Designing a minibinder for an antibiotic biosynthesis monooxygenase family protein

The target is an antibiotic biosynthesis monooxygenase family protein, or possibly one domain of it, from a Sphingomonas bacterium. The site combines a helical surface with strands and adjoining loops.

Target sequence: MSVLCTATWVIRQECADDFVTTLGGMFAETRTHDGFIGIRLLKSETAENEFILLQEWETTQHHQAYVAFRGERGDLDRLAAMTAGPTPIRYWGADPLAAA

Starting binder, 84 residues: GVEELDVDFEEGKEDFRKNPFKILQFLSRLFRAVKKAKKPELEKYKEKVEKLYEILKELQPGEGSFEIAKFLIKIIREKIKRRQ

A model of the two together, with the target as the first chain:
């Protein structure tokens, strides 16, 4: 059973291209981490310079270990410097509508 | 150093509540500092970790940053213990 992690990003206007390039540059390495299943970055259709990062991992602990790896490298600081607002992180699991 | 991590946790509590990502940023900086620290510095970092853990219990951010922060604190605690 997997989990979906969402992170919503509000990015400073002048940083939007750099944000996409920076995150995109990480994805090849992200795919090599234990428990990784999938990743997508989507741009908002209605709010300028807003994005959602969608990640699927085998467990929340796998994602947490991955975040620790990024933090160790200073990548959280790089990303935080580009933000114009909060970055909520949420985990999503079971589909209550899933039918047999 | 310690100066990069000098934050008034009581005054910063509301910032953490409004943007829980900042707590992850702070913990990541603390982890890097602990990895580079000399033994006399570890006691100061240990105190910062425990202060932050108590604040974390009060904040209840209601989102994934709380769980990630607990994981980071566990890693930092283990690193300090191993190096002391």
């Amino acid at each position: 059973m997997s989990v979906l992690c969402t992170a919503t990003w509000v990015i400073r206007q002048e940083c939007a291209d750099d944000f996409v390039t920076t995150l995109g540059g990480m994805f090849a390495e992200t795919r090599t981490h234990d428990g990784f299943i999938g990743i997508r970055l989507l741009k908002s259709e209605t709010a300028e310079n807003e994005f959602i990062l969608l990640q699927e991992w085998e467990t929340t602990q796998h994602h947490q270990a991955y975040v620790a790896f990024r933090g160790e490298r200073g990548d959280l600081d790089r990303l935080a410097a580009m933000t114009a607002g909060p970055t909520p992180i949420r985990y999503w699991g079971a589909d209550p509508l899933a039918a047999a | 150093g310690v100066e990069e991590l000098d934050v008034d946790f009581e005054e910063g509590k509301e910032d953490f509540r409004k943007n829980p990502f900042k707590i992850l940023q702070f913990l990541s900086r603390l982890f890097r500092a602990v990895k580079k620290a000399k033994k006399p510095e570890l006691e100061k970092y240990k105190e910062k970790v425990e202060k932050l853990y108590e604040i974390l219990k009060e904040l209840q951010p209601g989102e994934g940053s709380f769980e990630i922060a607990k994981f980071l604190i566990k890693i930092i605690r283990e690193k300090i213990k191993r190096r002391q």

Nothing here is measured: all structures and effects on binding are computed predictions.

At the start, the binder's second helix sets Phe21 against the target's Trp9, Leu76, Ala80 and Thr87, and offers positive side chains to target Glu72 and Asp77. Binder Gly64, in the fourth helix, hydrogen-bonds backbone to backbone with target Ile89, a strand residue. Each step makes replacements in the current lead, the best design so far.

Problem 1. If you tried K18E, F21H, R32K and I68L in the binder, what outcome for binding would you anticipate?

Solution. A large predicted decline, so the starting design stays. The variant cannot be placed reliably, leaving its contacts unknown. The replacements alter Phe21, the Arg32 that pairs with target Asp77, and the Ile68 that rests against target Gln64, Val67 and Ile89, so several supports may weaken together.

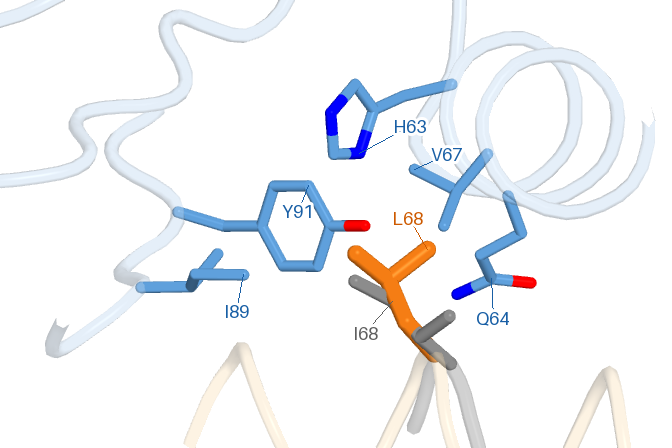
I68L overlaid on the earlier pose, with the old side chain gray, the new one orange, and target residues including Gln64, Val67 and Ile89 blue. These views use one predicted model apiece and draw its polar contacts as dashes; the discussion ignores those that don't recur across predictions.

Problem 2. What would you expect if E63D were applied to the binder?

Solution. Expect stronger binding, probably; this becomes the current lead. The loop residue keeps its charge and its hydrogen bond to the backbone of target Ile89, and now also nestles against that residue. Binder Phe21 gains contact with target Ile89, and binder Gln25 with target Ala80, suggesting that the shorter side chain allows closer seating.

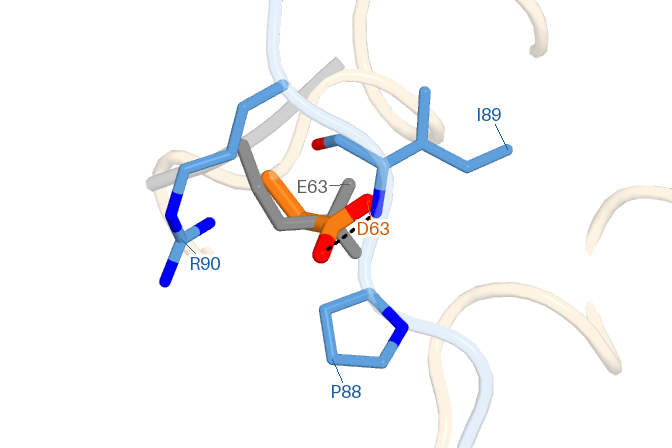
E63D beside target Pro88, Ile89 and Arg90.

Problem 3. Are F21L, L24W, E67Q and L72E expected to increase affinity?

Solution. No; a large decrease is expected, and the step is discarded. No dependable binding arrangement emerges. Leucine offers less surface than Phe21, tryptophan may crowd the interface at position 24, and L72E puts a charge where leucine met the target's nonpolar Ala68. Any of these could contribute.

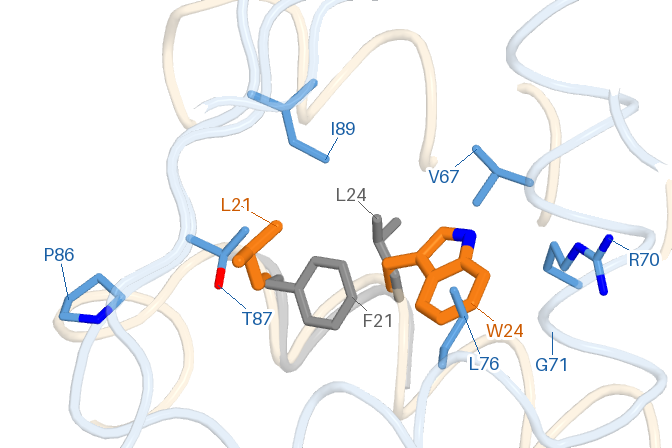
F21L and L24W overlaid on the earlier pose, near target Val67, Leu76 and Ile89.

Problem 4. Can you tell whether Q25K, F31H, D63F and G64M damage the interface?

Solution. Yes, predicted binding suffers greatly, and the current lead stands. The variant's position on the target is uncertain. Beforehand, binder Asp63 and Gly64 both hydrogen-bond to the backbone of target Ile89, a close approach that two bulky replacements may obstruct.

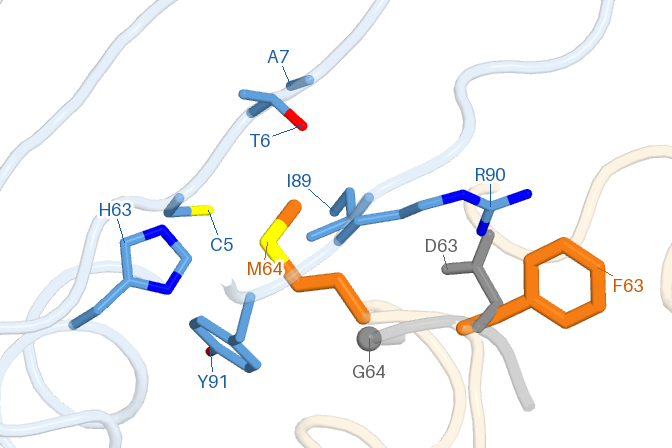
G64M and D63F overlaid on the earlier pose, near target Ile89, Arg90 and Tyr91.

Problem 5. What outcome would you anticipate from K18M, D63F, E67N and F71Y?

Solution. A steep decline in modelled binding, so none is kept. Binder Phe63 lies against target Pro88 and Arg90, but the hydrogen bond to target Ile89 disappears, as does that residue's contact with binder Phe21. Binder Tyr71 retains the contacts with target Gln64 and Ala65, making position 63 the likelier cause.

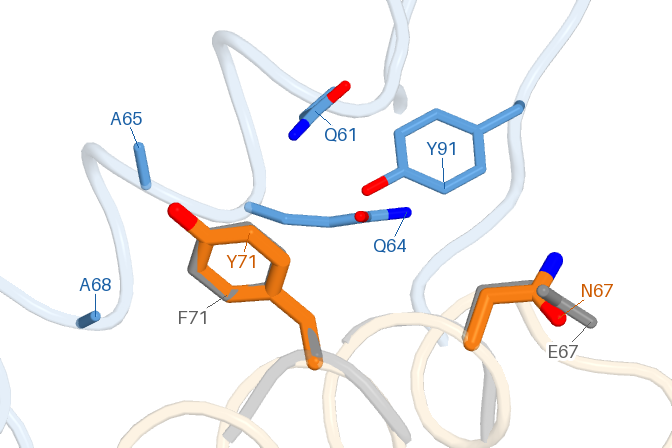
F71Y and E67N near target Gln64, Ala65 and Tyr91.

Problem 6. What would you expect from applying K22Q, Q25V, G62P and L72M?

Solution. Expect stronger binding; all four enter the current lead. In the second helix, Q25V trades a hydrogen bond to target Asp77 for packing against target Leu76 and Asp77, while binder Ser28 picks up a bond to that aspartate. Valine plausibly suits the greasy leucine, though its effect is not isolated. Binder Gln22 and Met72 only graze the target, and Pro62 makes no lasting contact.

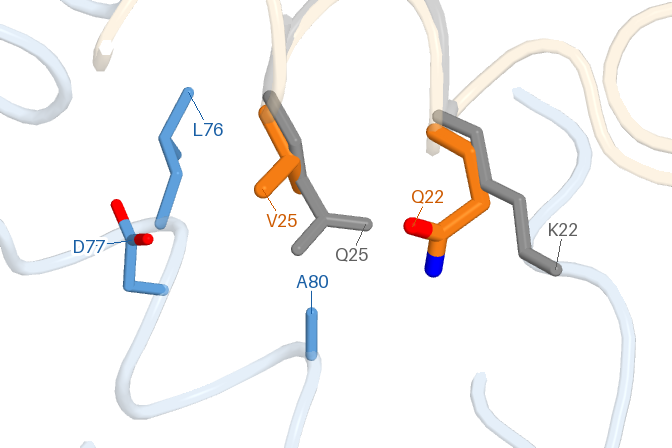
Q25V and K22Q near target Leu76, Asp77 and Ala80.

Problem 7. Is E67A expected to increase affinity?

Solution. No; essentially no change is expected, and Glu67 stays. Both glutamate and alanine at this fourth-helix position merely brush target Gln64 and Tyr91, so the charge seems to contribute little.

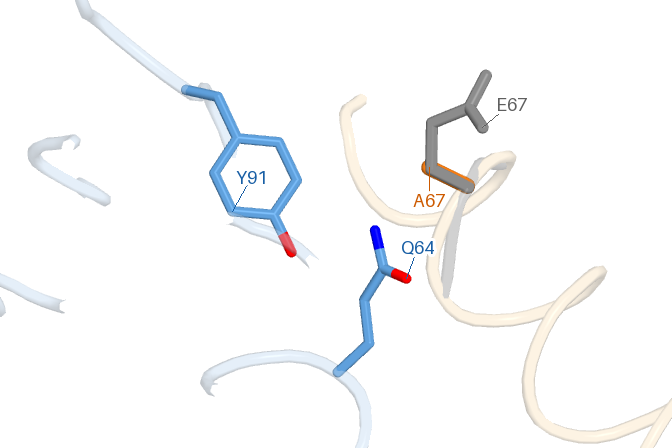
E67A near target Gln64 and Tyr91.

Problem 8. Do G12K, S28G, F31M and R83K damage the interface?

Solution. No, they are predicted to benefit binding, and this becomes the current lead. S28G gives up the hydrogen bond to target Asp77, while the binder's flexible Met31 reaches target Ala68 as well as Glu72. The salt bridge to that glutamate passes from binder Lys35 to Lys79. A better fit along the target helix is plausible, since neither new lysine makes steady contact, but no single replacement can claim the gain.

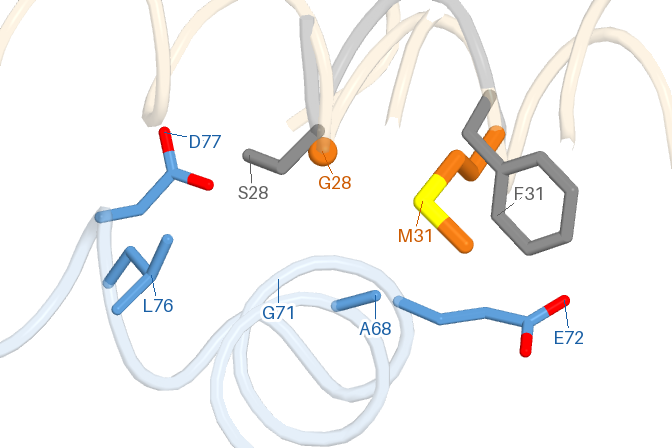
S28G and F31M near target Ala68, Gly71, Glu72 and Asp77.

Problem 9. If you tried Q22Y, G28A, G64L and E67N, what would you anticipate?

Solution. A predicted decline, leaving the current lead in place. Binder Leu64 keeps the backbone bond and adds contact with target Tyr91, but neighbouring binder Asp63 loses its hydrogen bond to target Ile89. The added bulk may shift the loop.

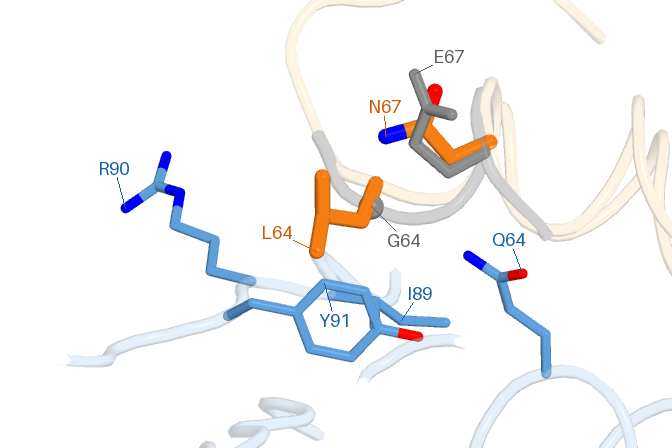
G64L and E67N near target Gln64, Ile89 and Tyr91.

Problem 10. What would you expect if M31A, I55K, G64S and I75L were applied?

Solution. Expect weaker binding, likely; the step is dropped. Binder Ser64 adds packing along the target strand and a hydrogen bond to the backbone of its Tyr91, while the shortened binder residue 31 loses target Ala68. That loss may matter, but the contacts alone do not explain the decline.

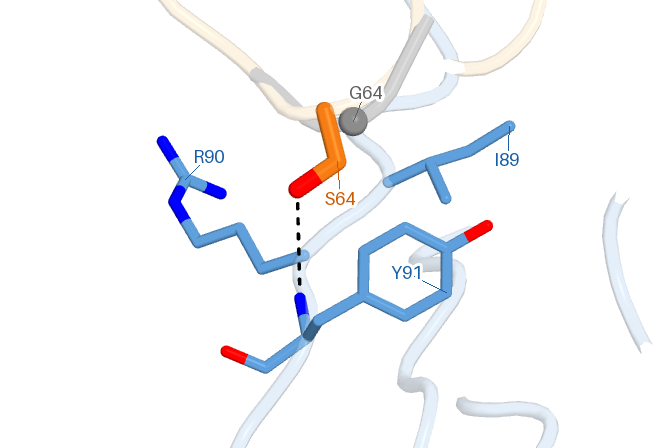
G64S beside target Ile89, Arg90 and Tyr91.

Problem 11. Are L24F, G28S, G64K and E67F expected to raise affinity?

Solution. No; a large decrease is expected, and none carries forward. Binder Ser28 regains its bond to target Asp77, and binder Phe24 meets target Ile89. However, Ile89 loses both its backbone bond with binder position 64 and its contact with binder Phe21. Loosening this hold on the strand probably outweighs the additions.

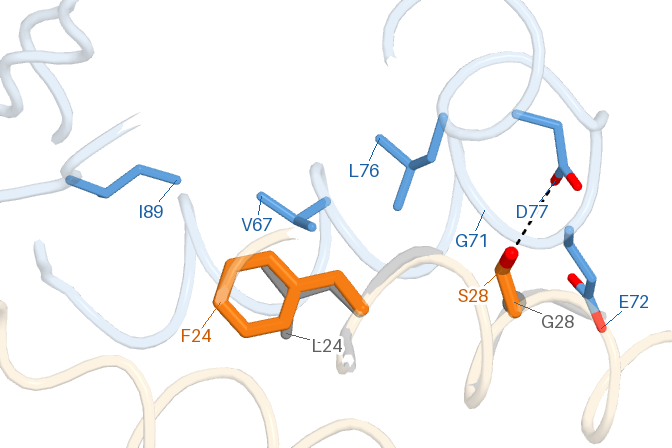
G28S and L24F near target Gly71, Asp77 and Ile89.

Problem 12. Can you tell whether F21Y, L24F, V25F and E67I harm the interface?

Solution. Yes, computed binding suffers badly, so the current lead remains. Binder Tyr21 keeps most of the old ring's partners but loses target Ile89, and binder Phe25 loses target Leu76. Binder Phe24 now contacts both. Enlarging three nearby side chains, one with a polar hydroxyl, may spoil the fit to this nonpolar patch.

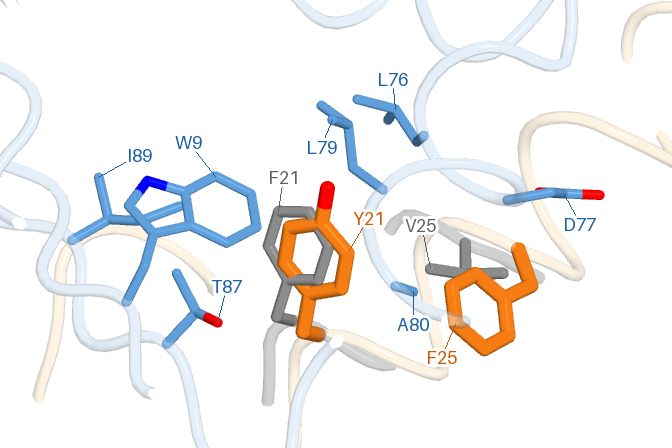
F21Y and V25F near target Trp9, Leu76, Asp77 and Ile89.

Problem 13. What outcome would you anticipate with N19R, F21S, G28T and F71Q?

Solution. A large predicted decline, and the step is set aside. Binder Ser21 only skims target Thr87, abandoning target Trp9, Leu76, Ala80 and Ile89, while binder Gln71 loses target Ala65. Binder Arg19 forms a hydrogen bond to the backbone of target Ala84, apparently poor compensation for so much nonpolar contact.

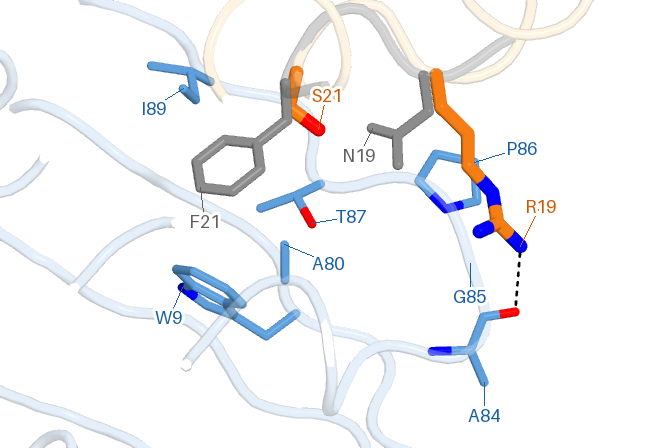
N19R and F21S near target Trp9, Ala84, Pro86 and Thr87.

Problem 14. What would you expect from N19T, G64N, E67L and I68Q?

Solution. Expect weaker binding; the current lead is unchanged. N19T removes a hydrogen bond from a binder loop to the backbone of target Thr87. Target Ile89 gains contact with binder Asn64 but loses packing from binder positions 21, 63 and 68. Polar glutamine probably suits this nonpolar spot less well than isoleucine.

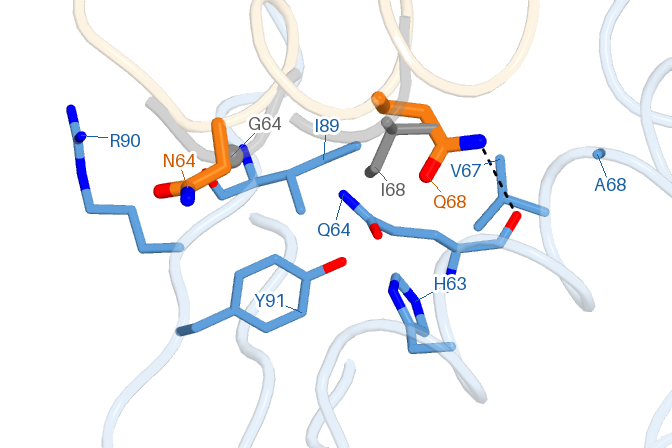
I68Q and G64N near target Gln64, Val67, Ile89 and Tyr91.

Problem 15. Is G28A alone expected to increase affinity?

Solution. No; little change is expected, and glycine stays. The added methyl group rests against target Gly71, with contacts elsewhere both gained and lost. This tolerance suggests that the decline in step 9 involves the other replacements.

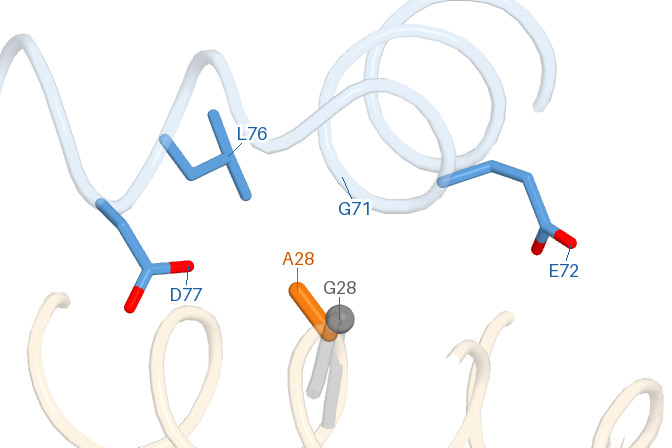
G28A near target Gly71, Glu72, Leu76 and Asp77.

Problem 16. Does E67M damage the interface?

Solution. No, predicted binding holds about level, and the current lead is retained. Methionine reaches target Thr60 and Tyr91, whereas glutamate only brushes target Gln64. Extra contact at this apparently peripheral position brings no clear benefit.

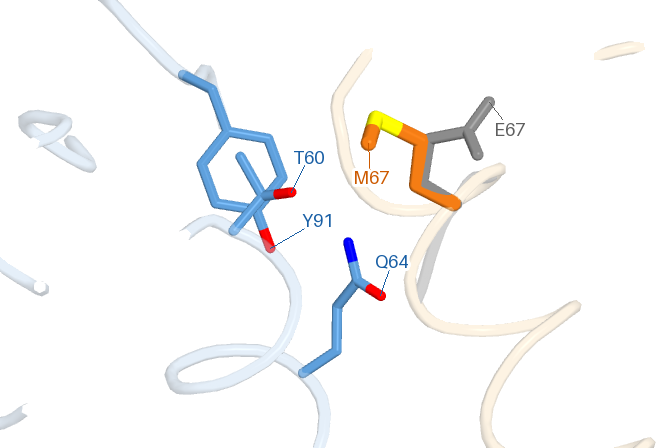
E67M near target Thr60, Gln64 and Tyr91.

Problem 17. If you tried G28M, R29Q, R32N and S65D, what would you anticipate?

Solution. A sharp predicted decline, so none is adopted. R29Q reduces a salt bridge with target Asp77 to a hydrogen bond, and R32N gives up packing against target Glu72 and Gly74. Binder Met28 meets target Leu76 as binder Val25 loses its contacts. Crowding and lost positive charge may both count, despite a new bond from binder Asp65 to the backbone of target Ile89.

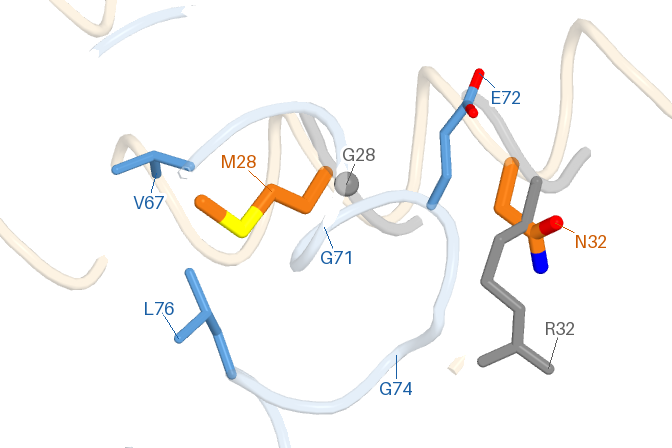
R32N and G28M near target Gly71, Glu72, Gly74 and Leu76.

The best design overall comes from step 8 and is predicted to bind far better than the start, with a confidently modelled interface. It carries G12K, K22Q, Q25V, S28G, F31M, G62P, E63D, L72M and R83K.

Final sequence: GVEELDVDFEEKKEDFRKNPFQILVFLGRLMRAVKKAKKPELEKYKEKVEKLYEILKELQPPDGSFEIAKFMIKIIREKIKRKQ

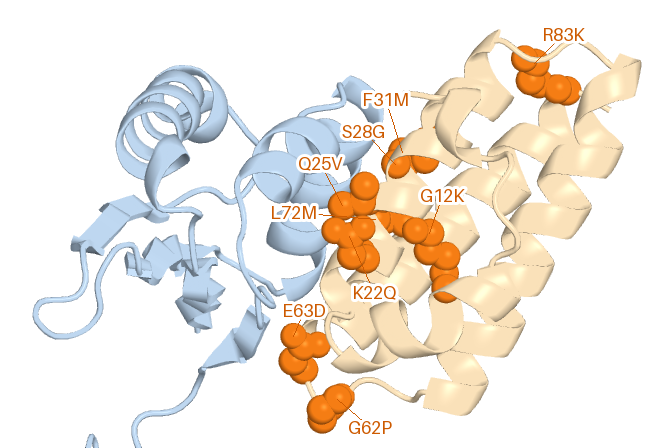
The final complex, with the target pale blue, the binder pale orange, and side chains that differ from the start as orange spheres.

On the binder's second helix, the predictions favor phenylalanine at 21 against target Trp9, Leu76 and Ile89, with compact valine at 25 and glycine or alanine at 28. Along the target's helical surface, they favor nonpolar binder residues Met31, Ile68 and Phe71, with binder Arg29, Arg32 and Lys79 facing the target's acidic Asp77 and Glu72. Binder Asn19, Asp63 and Gly64 hold the target backbone at Thr87 and Ile89, and the short aspartate is the only gain shown in isolation. Binder position 67 tolerates alanine or methionine.

The predictions discourage replacing binder Phe21 or Gly64, adding bulk at 24, 25 or 63, and removing the interface arginines, although each warning rests on replacements made in groups. They favor preserving the close fit around target Ile89 over collecting additional contacts nearby.